Designing a minibinder against an Escherichia coli GPW/gp25 family protein

A lone cysteine sits on a helix of the target, a GPW/gp25 family protein from Escherichia coli. That helix and a neighbouring strand formed the site for an 88-residue minibinder. All structures and outcomes described here were computed, and none was measured.

Target sequence: MTQQYSGFNAATGNWLTDLAHLRQSVADILTTPVGTRLMRRDYGSEIPELLDAPMSPVILRLKIISAACQALAQWEPRLTLKGIDVTMQAGRAALTISGYTRGHQTTTFTIIINPRGTA

Starting binder: SSPKLIKFFEFKDEDGNTNYFFMYEDSDGNKYSFYVTPSGTVYALKNGEPVSFSREEVIKVLEELIKHASPEDAKKLKKIIKYLKANQ

The binder laid a four-stranded sheet across the site. On its first strand, F9 reached the target's I65, C69 and L81 through I84, while K7 hydrogen-bonded to the backbone of L81. Binder residues F21 and M23 on the second strand, S33 and Y35 on the third, and Y43 and L45 on the fourth faced the target helix between V58 and S66. A script chose the replacements, building each mutant on the best design so far.

The first mutant carried E14R and F34M, and the predicted result was little net change in binding. In a binder loop, R14 rested against target T87, which glutamate had only grazed. Position 34 remained at the fringe of target L62, and binder P50 lost contact with target K63. Neither replacement was kept.

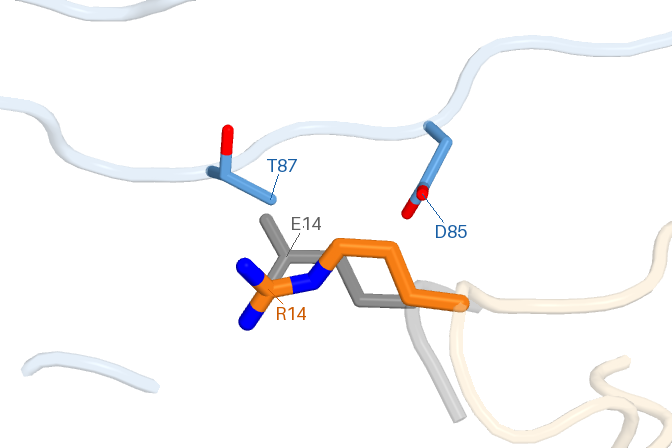
E14R near target D85 and T87, with the old binder overlaid on the new pose, the old side chain gray, the new one orange and target residues blue. In every panel, a dashed line is a polar contact in that particular model; the description keeps to bonds found in a majority of the models.

With F11K and E49W, affinity was expected to drop sharply. Binder F11 had brushed target R61, I65, I84 and D85, and loop residue E49 had brushed K63. The mutant could not be placed reliably on the target, so its contacts offered no explanation.

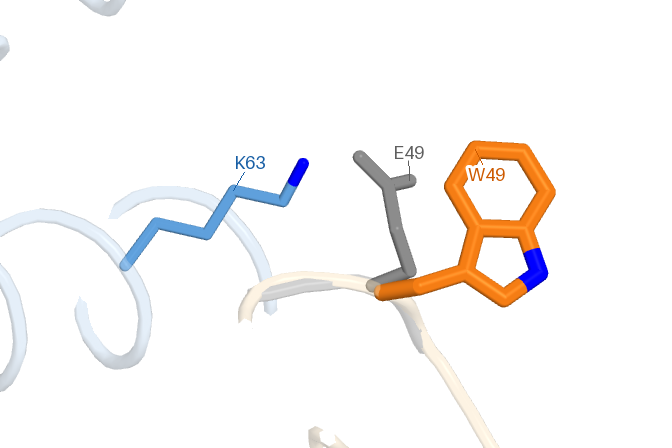
E49W near target K63, with the mutant overlaid on the earlier design's pose.

Predicted affinity for K12D with S33V was compromised. D12 lost a faint contact with target D85. V33 lay against target L62 and S66 but lacked the hydroxyl that had hydrogen-bonded to S66, a possible source of the loss. Nearby binder contacts with target R61, I59 and K63 also lapsed.

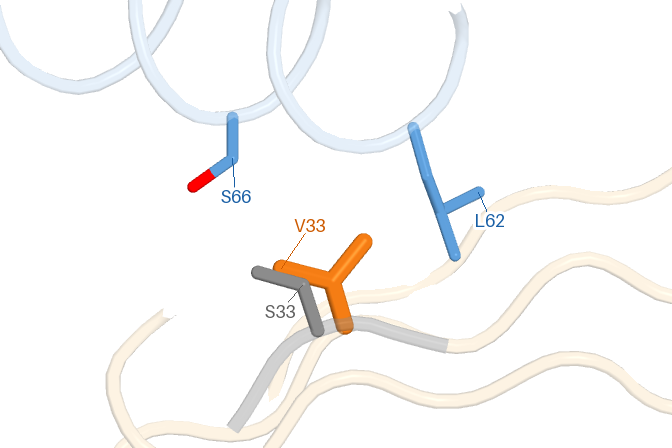
S33V beside target L62 and S66.

With F8Y and L45F in place, modelled binding fell steeply. F8 had scarcely reached target K82, whereas L45 had nestled against L62 and K63. A rigid ring may have been too bulky for the leucine's place, but no dependable model of the complex emerged to check this.

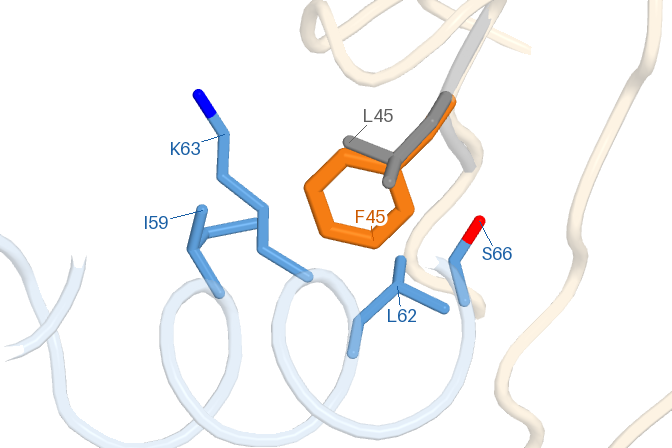
L45F overlaid on the earlier design's pose, with target I59, L62, K63 and S66.

The prediction for K7Q with Y35F was greatly improved binding. Q7 traded lysine's hydrogen bond for packing against target C69 and L81. F35 kept target V58 and L62 but gave up both packing and a hydrogen bond with R61. A ring without a hydroxyl plausibly suited that oily patch, since hydrogen bonds must repay the cost of displacing water, though neither replacement was tested alone. Both were carried forward in the new best design so far.

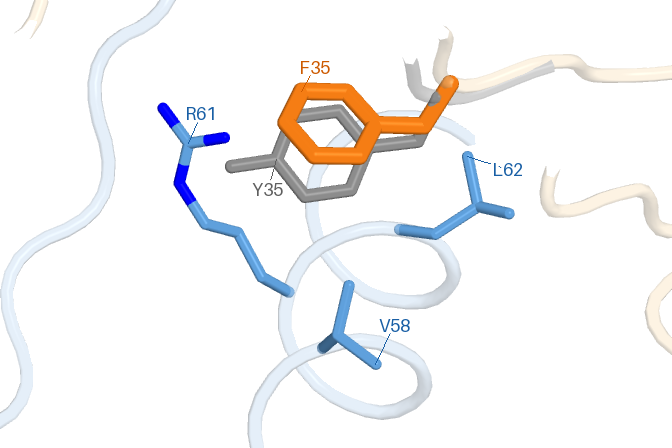
Y35F beside target V58, R61 and L62.

This binder was then changed by F9Y and A44V, and a large predicted impairment followed. Y9 retained target I65, K82 and G83 but lost C69, L81 and I84, while position 44 still only skimmed L62. The added hydroxyl may have fitted poorly in the largely nonpolar space between helix and strand.

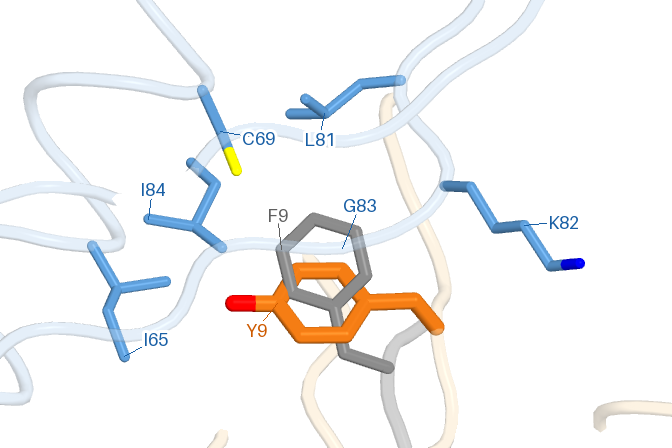
F9Y among target I65, C69 and L81 through I84.

Given F9V and Y43I, affinity was expected to decrease greatly. V9 reached only target G83, and I43 met L62 instead of V58 and I59. These smaller, branched side chains probably could not span the surfaces that the rings had covered.

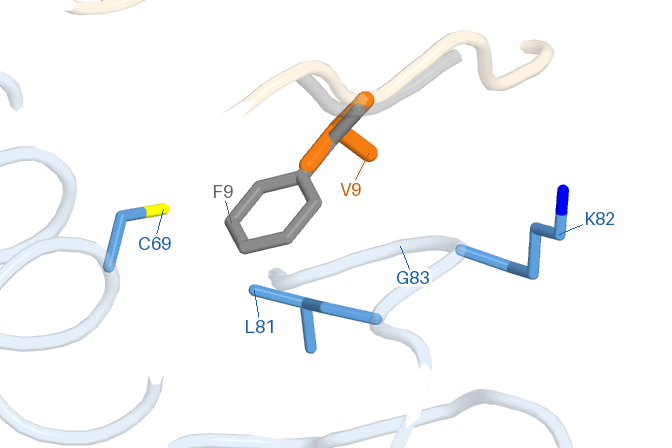
F9V near target C69, L81, K82 and G83, with the old binder overlaid on the new pose.

Computed affinity for A44E with E49K was badly compromised. In the best design so far, binder E49 formed a salt bridge with target K63. K49, now matching that lysine's charge, made no lasting contact. The broken pair was a likely contributor, although E44 also introduced a charge at the margin of target L62.

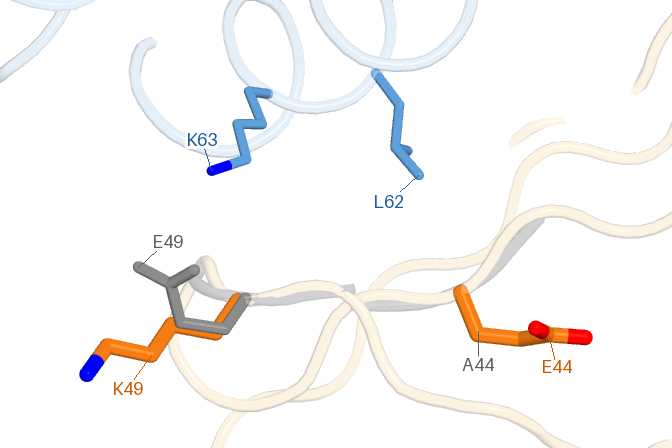
A44E and E49K with target L62 and K63.

With F11L and S33T installed, predicted binding fell. F11 had been leaning on target R61 and I65, whereas L11 merely grazed R61 and I84. T33 preserved the hydrogen bond to target S66 and added packing there and on L62, but binder Q7, K31 and F35 lost target C69, Q70 and V58, respectively. Either the missing ring or the extra methyl could have unsettled the fit.

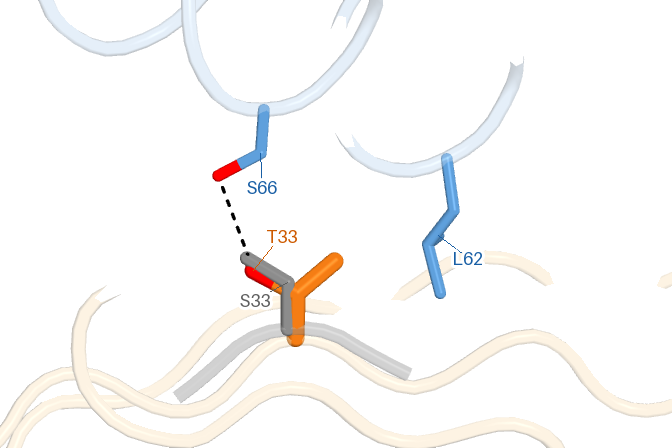
S33T beside target L62 and S66.

For F35P with Y43R, the prediction was much poorer binding. P35 kept only target L62 and R43 only I59, so both let go of V58. Proline also lacks the backbone hydrogen used in strand pairing, and may have disturbed the sheet.

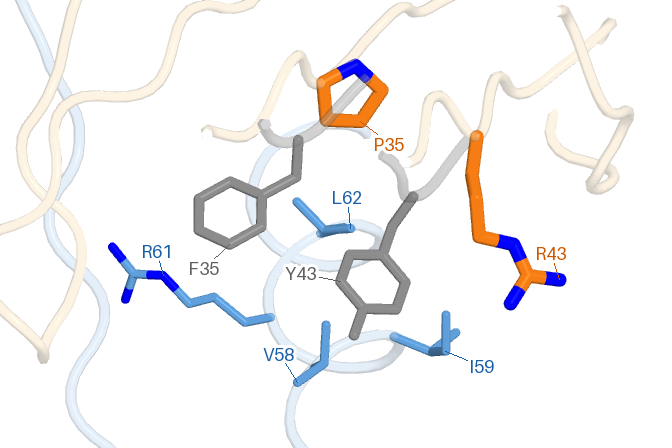
F35P and Y43R with target V58, I59, R61 and L62.

Another mutant combined F21H with F35P, and modelled binding was severely impaired. F21 had covered target L62, I65 and C69, but the smaller, more polar histidine held only I65. P35 again lost target V58, as did binder Y43, and binder F9 lost I65. Thinner hydrophobic cover along the helix was a plausible cause.

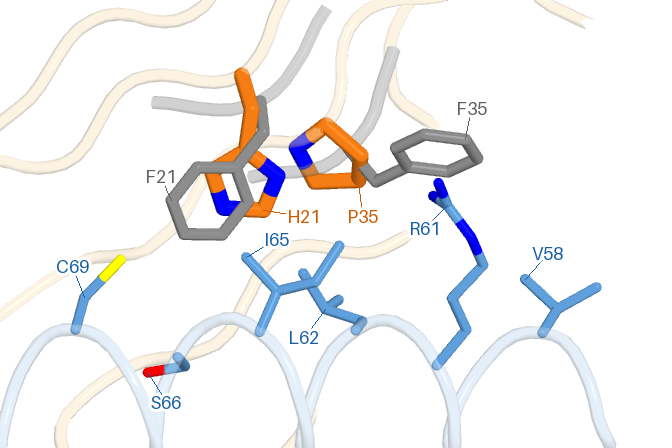
F21H and F35P with target V58, R61, L62, I65, S66 and C69.

When F9Y was paired with F34M, expected affinity decreased sharply. This time Y9 hydrogen-bonded to the backbone of target I84, yet it again lost C69 and L81. M34 remained peripheral to target L62 and had appeared earlier in a neutral mutant, which made tyrosine the likelier culprit.

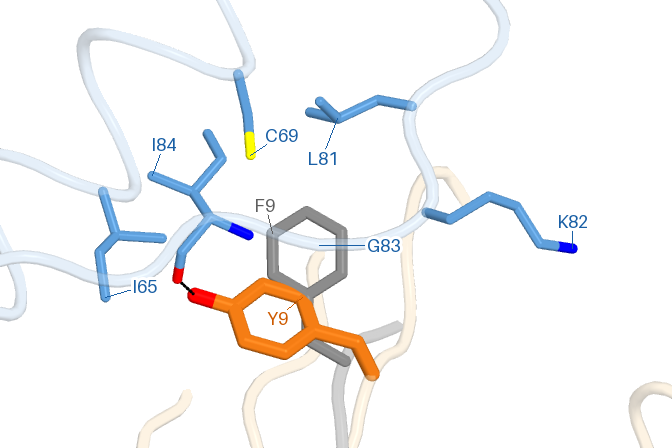
F9Y with target I65, C69 and L81 through I84.

Predicted affinity for F35Y with Y43M was heavily compromised. Y35 held target L62 but lost V58, while M43 held V58 but lost I59. The result fitted a preference for phenylalanine at 35, but removing the ring at 43 could equally have been responsible.

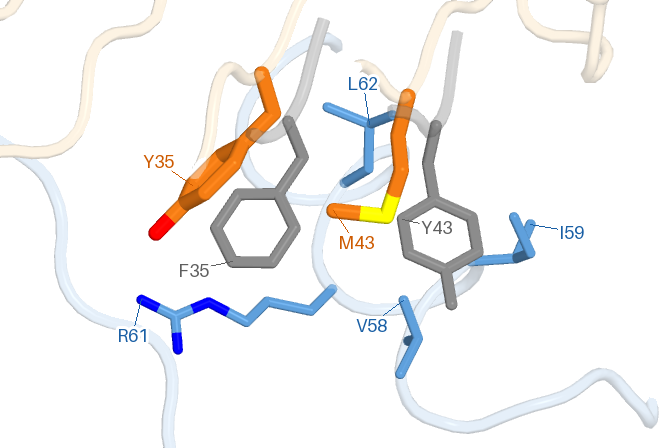
F35Y and Y43M with target V58, I59, R61 and L62.

With F9H and A44V in place, computed binding fell a long way. H9 retained only target L81, and V44 had no stable target contact. A new hydrogen bond from binder Q7 to the backbone of target C69 evidently did not compensate. Together, the tyrosine, valine and histidine mutants suggested that position 9 needed both size and a nonpolar surface.

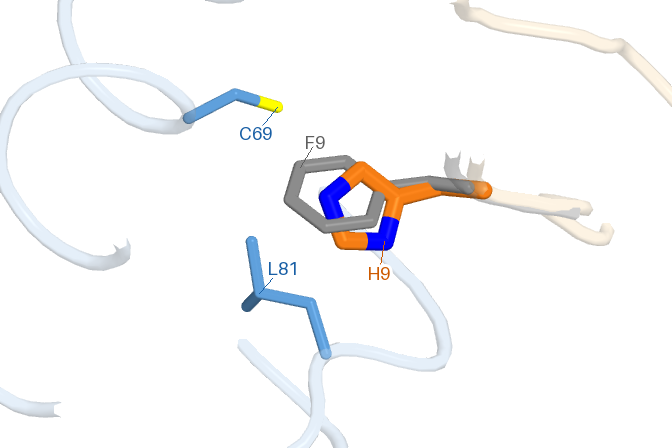
F9H near target C69 and L81, with the old binder overlaid on the new pose.

The forecast for L45T with G48N was far poorer binding. N48 preserved the binder loop's backbone hydrogen bond to target K63, but T45 lost its packing on that lysine, keeping only L62. Threonine may have been too short, or the loop may have needed glycine's flexibility.

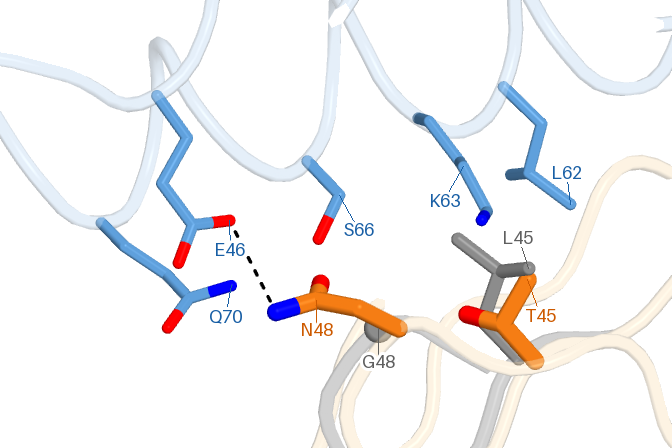
G48N and L45T with target E46, L62, K63, S66 and Q70.

The binder next received I6L and K31I, and predicted binding was enhanced. Position 6, on the first strand, made no consistent target contact before or after. On the third strand, I31 only brushed target Q70, against which lysine had packed. These contacts did not explain the gain. Both replacements joined the best design so far.

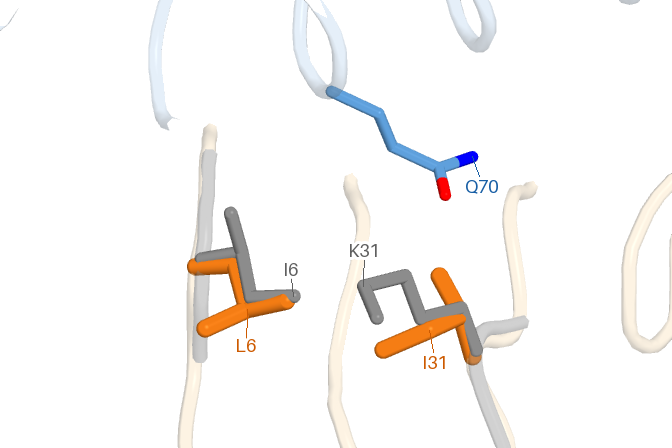
K31I and I6L with target Q70.

After F34I and P50E, affinity was expected to stay about level. I34 lost a marginal contact with target L62, and loop position 50 switched from target K63 to I59, suggesting some tolerance at both places. Neither replacement was retained.

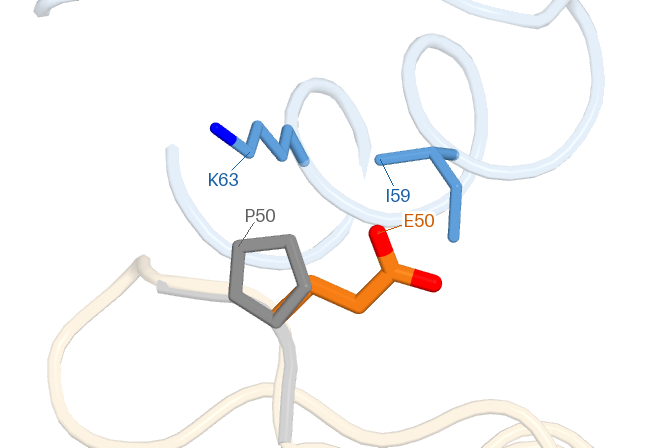
P50E with target I59 and K63.

The best design overall carried I6L, K7Q, K31I and Y35F. Its interface was modelled with confidence, and it was predicted to bind far better than the starting binder.

Final binder: SSPKLLQFFEFKDEDGNTNYFFMYEDSDGNIYSFFVTPSGTVYALKNGEPVSFSREEVIKVLEELIKHASPEDAKKLKKIIKYLKANQ

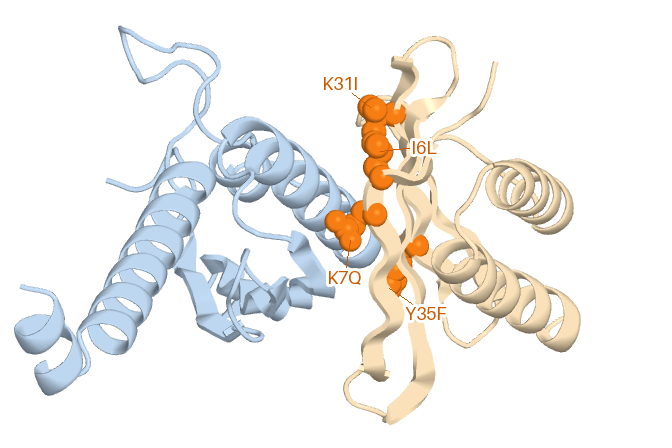
The final complex, with the target pale blue, the binder pale orange and the side chains at I6L, K7Q, K31I and Y35F as orange spheres.

Against this target, the predictions favored a sheet presenting broad hydrophobic side chains. Binder F9 bridged the helix around C69 and the strand from L81 to I84, flanked by F21 on target L62, I65 and C69 and by F11 on R61. Binder F35, Y43 and L45 covered target V58, I59, L62 and K63. The favored polar residues were glutamine at 7 beside target C69, serine at 33 bonding to S66, and glutamate at 49 near K63. L6 and I31 were favored as a pair, for no clear structural reason.

Because replacements came in pairs, these preferences remained inferences. The predictions argued against shrinking the aromatic side chains or making them more polar, placing proline at 35, swapping leucine at 45 for a bulkier or shorter residue, and putting a positive charge beside target K63. An added hydrogen bond did not appear to repay lost hydrophobic packing.